User: A lone arginine sits on a loop in this site, which also takes in a helix bearing acidic and hydrophobic side chains. The target is 6,7-dimethyl-8-ribityllumazine synthase from Alphaproteobacteria.

Target sequence: MSKKFLIIEARFYHDILDALVDGAIQQLALNKLEYERLEVPGALEIPAAVAMAAHTGSYAGFIALGCVIRGETSHYDTVSNESARGLMQLSCERHLAIGNGIITVETKEQAWARARISDKDKGGAAALAAIKMHSIKERYIK

Starting minibinder, 66 residues: MTREEVEAVLKAMLGGPIPFKPDAKPVTKEELAEILAVARRVKRKGIPPSEFATVDEFLAWGEANR

How are replacements judged?

Expert: Every structure and binding outcome here comes from computation, not experiment. Each trial is compared with the reference, the best design so far.

User: Binder Glu5, in helix 1, rests against target Leu30. Might the E5A variant be expected to bind more poorly?

Expert: Yes, poorer binding is expected. The variant has no reliable placement, so I can only infer that alanine is too short to cover that leucine.

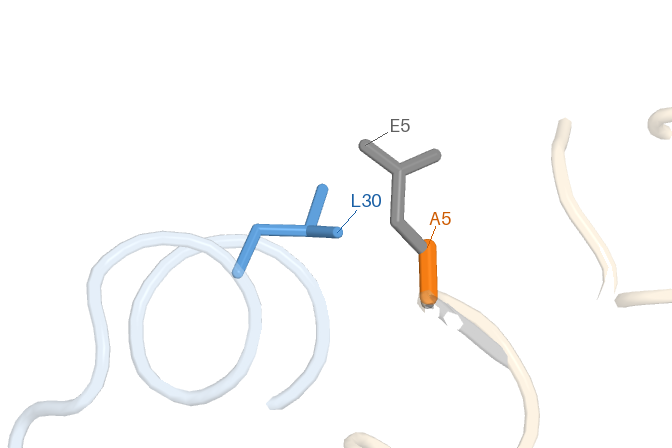
E5A beside target Leu30, with the old side chain gray, the new one orange and the target's residues blue. Each close-up shows one of several predicted models, with close polar atoms joined by dashes; only those that persist from model to model count as bonds in the text.

User: Binder Ala12, in helix 1, makes a backbone hydrogen bond to target Tyr35. Characterise the effect of A12H.

Expert: Neutral: predicted binding is about the same, and alanine stays. Histidine lies against target Ala29 and Tyr35 without the hydrogen bond, perhaps an even trade.

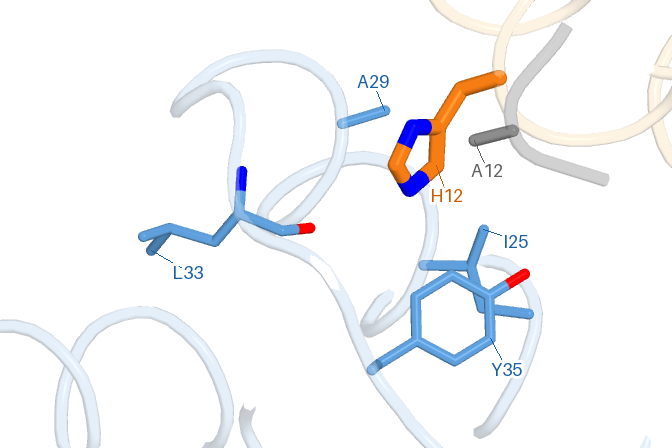
A12H with target Ile25, Ala29, Leu33 and Tyr35.

User: Binder Ala33, in helix 2, has no consistent contact with the target. Should I expect A33E to leave binding intact, or change it?

Expert: Change it, for the better, according to the prediction, so A33E joins the reference. Glutamate meets target Arg116 and Ser118, hydrogen bonding to the serine and to the backbone of target Ile117 and Ser118. A carboxylate readily accepts bonds from backbone amides and hydroxyls, which probably anchors the helix to this loop.

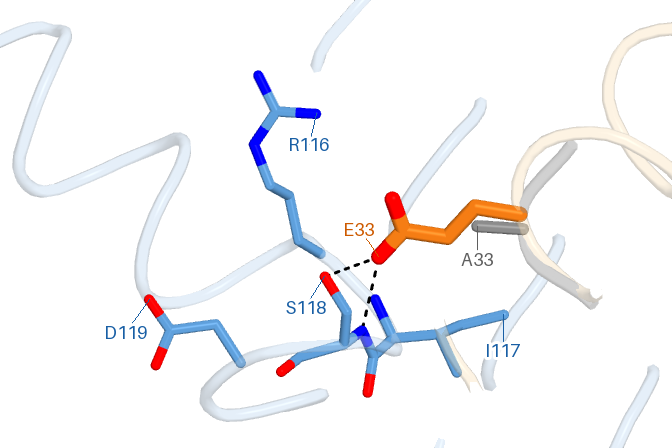
A33E with target Arg116, Ile117, Ser118 and Asp119.

User: Binder Val9, in helix 1, sits against target Gln26 and Ala29. Will the target be bound less tightly after V9N?

Expert: Yes, far less tightly in the prediction, with no dependable bound arrangement. Asparagine's polar amide may be costly to bury where valine fits.

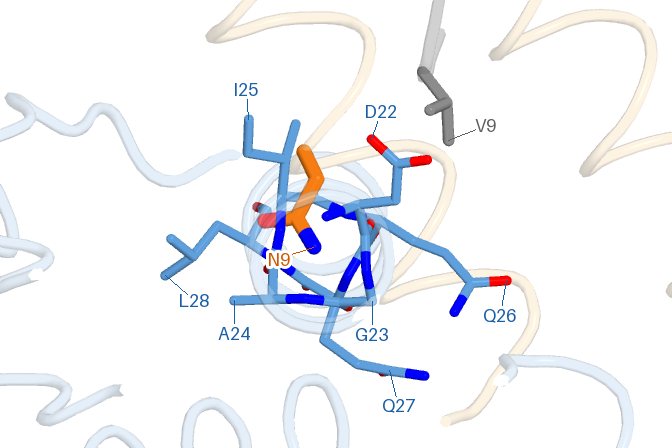
V9N laid onto the earlier design's pose, with target residues Asp22 through Leu28.

User: Binder Arg40, in helix 2, leans on target Asp18 and forms salt bridges with it and target Asp22. Is it true that R40K would leave binding unaffected?

Expert: No, predicted binding drops sharply, and the binder's position becomes uncertain. Lysine keeps the charge, so spanning the aspartates probably takes arginine's reach and broad guanidinium group.

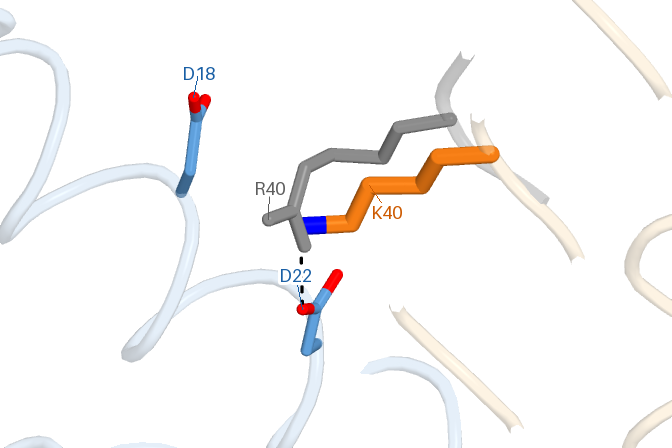
R40K with target Asp18 and Asp22.

User: Binder Ala8, in helix 1, only grazes target Ala29. Might A8W be expected to bind more poorly?

Expert: No; predicted binding is similar, and the reference is unchanged. Tryptophan reaches target Lys32, but contact with a flexible lysine may be worth little.

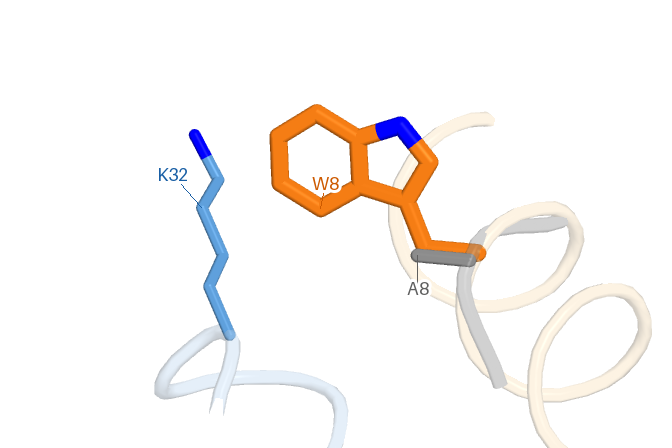
A8W with target Lys32.

User: Back at binder Ala12, with its backbone hydrogen bond to target Tyr35, characterise the effect of A12Y.

Expert: Unfavourable: modelled binding suffers. Like histidine, tyrosine touches target Ala29 and Tyr35 and lacks the hydrogen bond. The contacts don't explain why it fares worse, though its larger ring may be harder to accommodate.

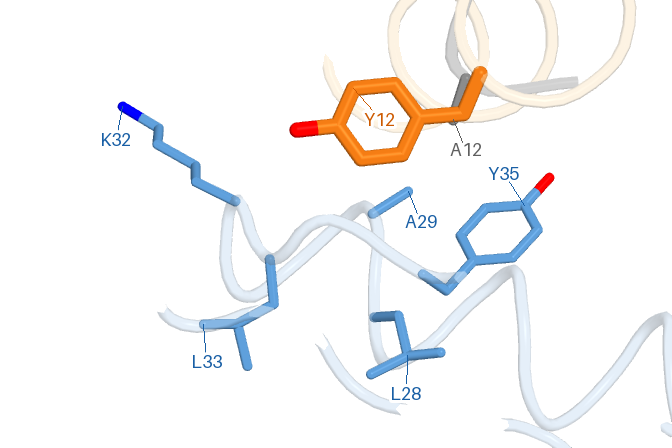
A12Y with target Leu28, Ala29, Lys32, Leu33 and Tyr35.

User: Should I expect A8L, where the binder's alanine brushes target Ala29, to leave binding intact, or change it?

Expert: Expect a change for the better; A8L is carried forward alongside A33E. Leucine also just skims target Ala29, so the contacts leave this predicted gain unexplained.

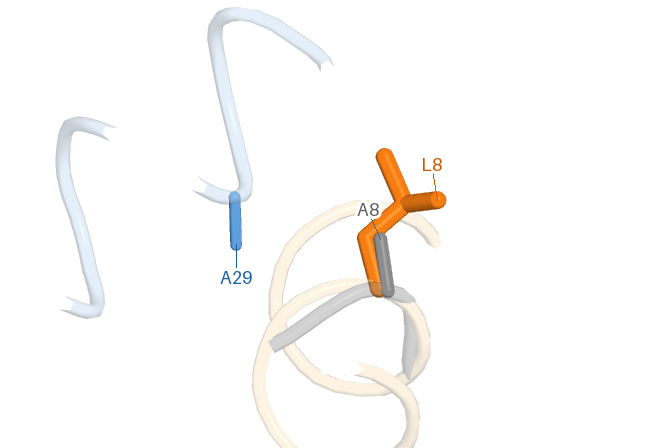
A8L with target Ala29.

User: In this reference, binder Val9 contacts target Gln26. Will the target be bound less tightly after V9H?

Expert: Yes, much weaker binding is predicted, and no trustworthy complex emerges. Histidine is polar, like asparagine, and bulkier, which suggests a need for something compact and hydrophobic.

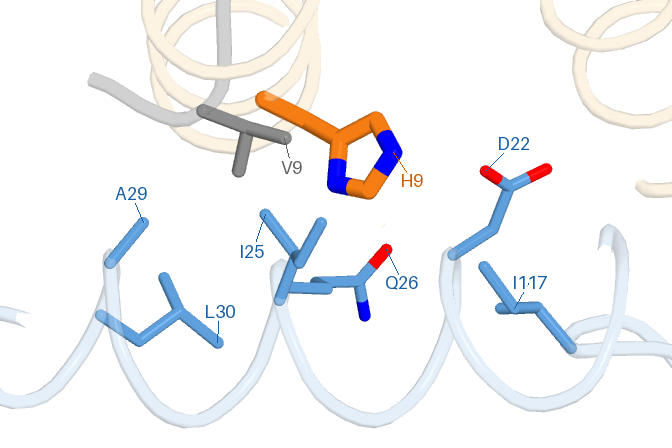
V9H with target residues including Ile25, Gln26, Ala29 and Leu30.

User: Is it true that R40E, replacing the binder arginine paired with target Asp18 and Asp22, would leave binding unaffected?

Expert: No, computed binding falls steeply. The variant cannot be placed with confidence, but a glutamate would presumably forfeit the salt bridges and repel the aspartates.

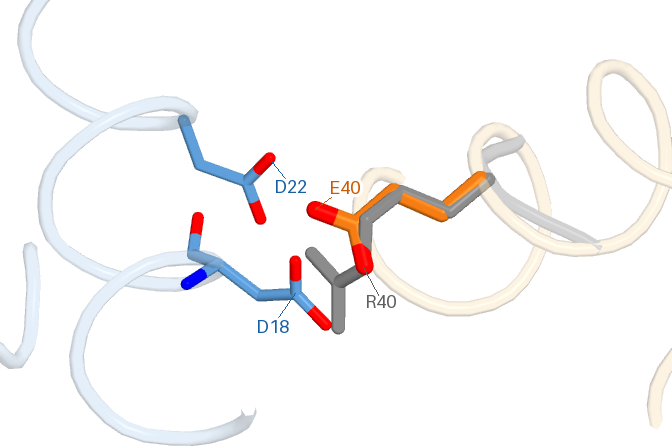
R40E laid onto the earlier design's pose, with target Asp18 and Asp22.

User: Might E5Y, at the binder glutamate lying against target Leu30, be expected to bind more poorly?

Expert: Yes, far poorer binding is expected, with no clear docking position. An aromatic ring might seem a good partner for leucine, but glutamate's shape or charge apparently matters more.

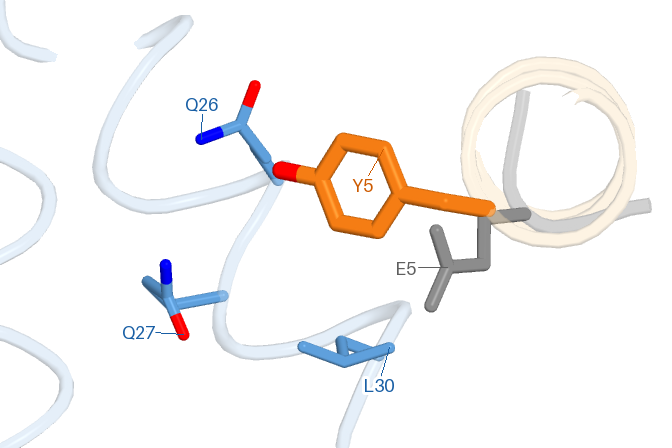
E5Y with target Gln26, Gln27 and Leu30.

User: Characterise the effect of E5R at that same contact between binder Glu5 and target Leu30.

Expert: Strongly unfavourable: predicted binding suffers badly. Arginine still touches target Leu30, but binder Met1 loses its contact with that leucine. The longer, oppositely charged side chain may unsettle the binder's amino terminus.

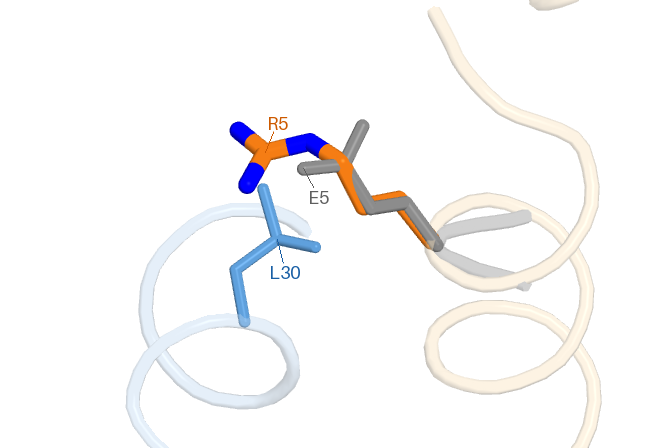
E5R with target Leu30.

User: Binder Glu30, in helix 2, lies against target Ser118. Should I expect E30M to leave binding intact, or change it?

Expert: Leave it about intact, by prediction, so glutamate stays. Methionine scarcely reaches the serine, suggesting that this contact contributes little.

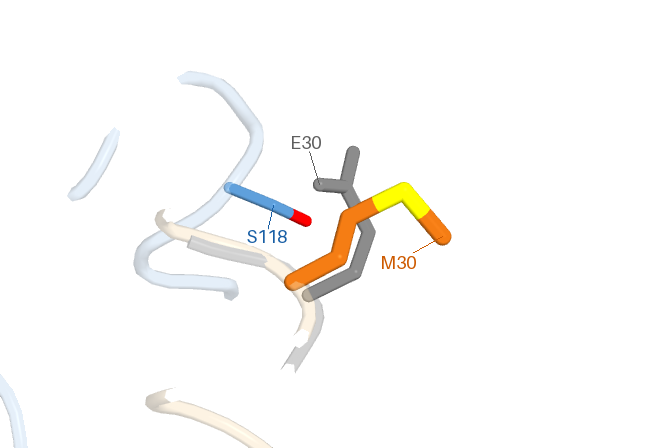
E30M with target Ser118.

User: Binder Val9 still meets target Gln26. With Leu8 now in the binder, will the target be bound less tightly after V9N?

Expert: Yes, far less tightly in the model, again without a reliable placement. The neighbouring leucine does not appear to make a polar residue acceptable here.

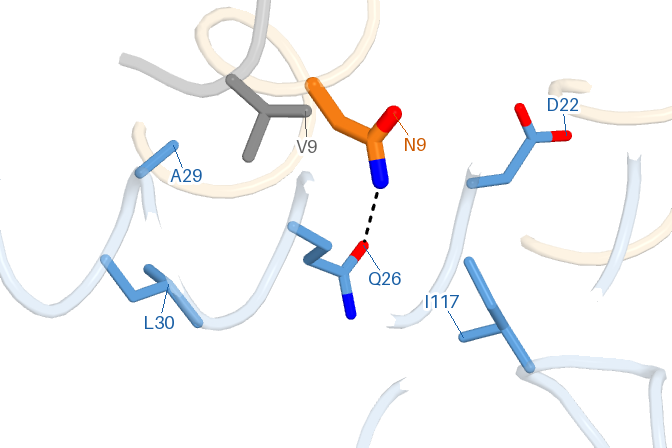
V9N with target Asp22, Gln26, Ala29, Leu30 and Ile117.

User: Binder Glu33 touches target Arg116 and hydrogen bonds to target Ile117 and Ser118. Is it true that E33R would leave binding unaffected?

Expert: No, a large drop is predicted, and the bound geometry is uncertain. Arginine donates hydrogen bonds where glutamate accepts them, and its charge probably suits the loop around target Arg116 poorly.

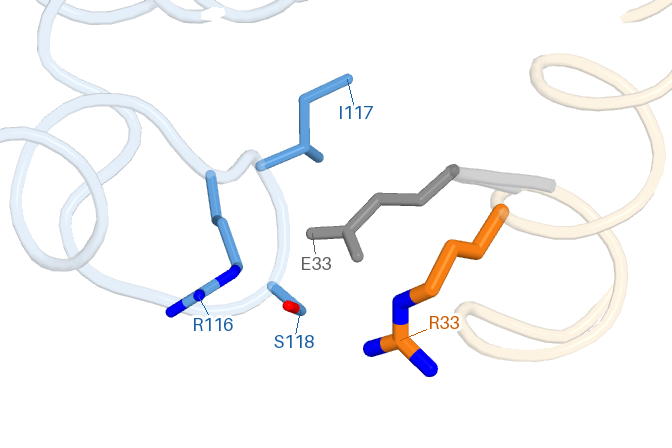
E33R with target Arg116, Ile117 and Ser118.

User: Binder Leu36, in helix 2, rests on target Asp22. Might L36M be expected to bind more poorly?

Expert: No; it is predicted to bind better, and L36M enters the reference. Methionine keeps that contact and also reaches target Ile25. Its flexible, unbranched chain likely extends to hydrophobic surface that leucine misses.

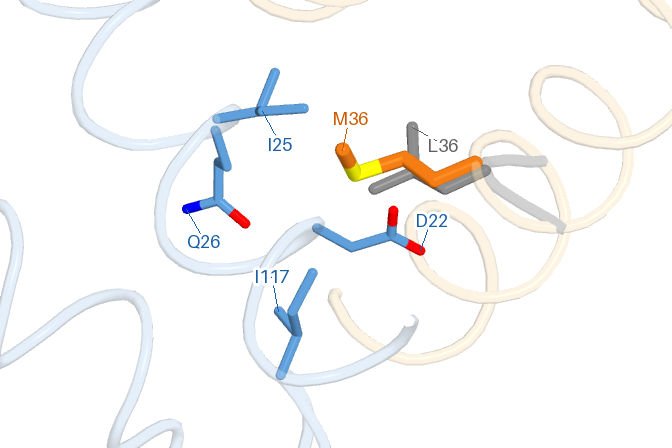
L36M with target Asp22, Ile25, Gln26 and Ile117.

User: Binder Glu33 now nestles against target Ile117 and Ser118, hydrogen bonding to both. Characterise the effect of E33L.

Expert: Very unfavourable: computed binding is much weaker. Leucine touches target Ile117 but makes none of those hydrogen bonds, and binder Glu30 loses contact with target Ser118. Hydrophobic contact alone seems unable to hold this loop.

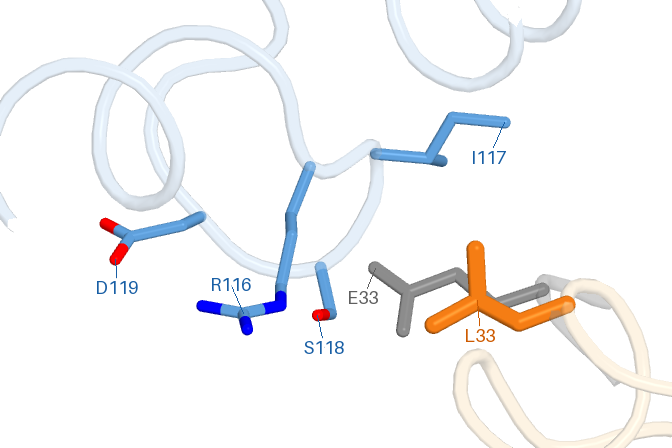
E33L with target Arg116, Ile117, Ser118 and Asp119.

User: Should I expect E33K, replacing the same glutamate bonded to target Ile117 and Ser118, to leave binding intact, or change it?

Expert: Change it, much for the worse, the prediction says. Lysine puts positive charge near target Arg116, and binder Leu32 parts from target Ile117. Binder Glu30 gains a hydrogen bond to target Ser118, probably too little to offset the repulsion and the lost carboxylate bonds.

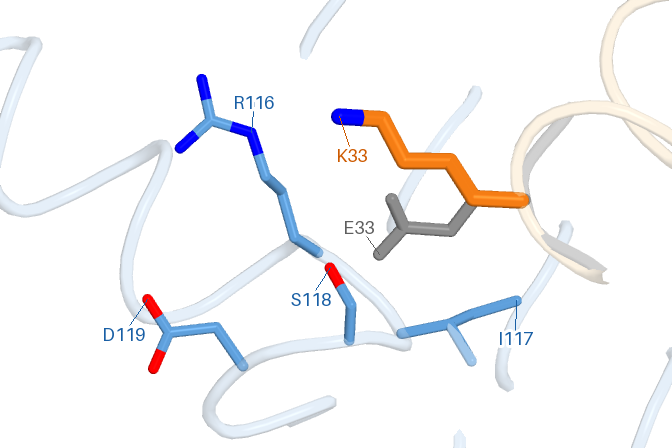
E33K with target Arg116, Ile117, Ser118 and Asp119.

User: Which design comes out best overall?

Expert: The one carrying A8L, A33E and L36M. It is predicted to bind far better than the starting design, and its interface is modelled with confidence.

Its sequence: MTREEVELVLKAMLGGPIPFKPDAKPVTKEELEEIMAVARRVKRKGIPPSEFATVDEFLAWGEANR

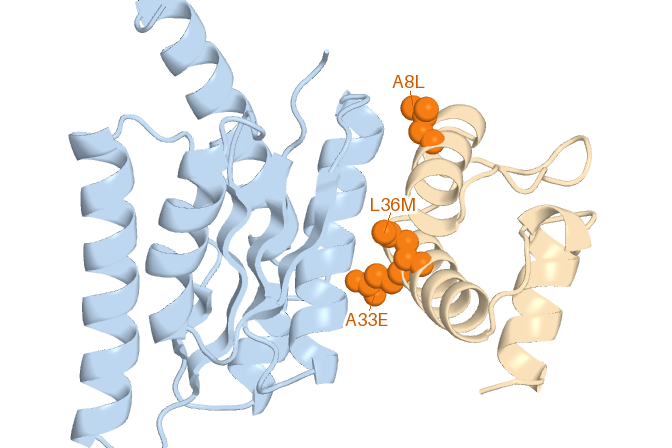
The whole final complex, with the target pale blue, the binder pale orange and the side chains that differ from the start as orange spheres.

User: What does this target want from a binder?

Expert: The predictions favour specific polar anchors on helix 2. Binder Arg40 pairs with target Asp18 and Asp22, and neither lysine nor glutamate substitutes for it. Binder Glu33 hydrogen bonds to the loop at target Ile117 and Ser118, where leucine and positive side chains fare badly. Between these anchors, methionine is favoured over leucine at position 36, probably because it reaches target Ile25.

On helix 1, they favour compact, hydrophobic Val9 against target Gln26, and Glu5, together with binder Met1, against target Leu30. Leucine helps at binder position 8 for no evident reason, while binder Ala12 keeps a backbone hydrogen bond to target Tyr35. The binder tolerates tryptophan at 8, histidine at 12 and, on helix 2, methionine at 30, all without gain. The predictions argue against asparagine or histidine at 9, tyrosine at 12, and alanine, tyrosine or arginine at 5.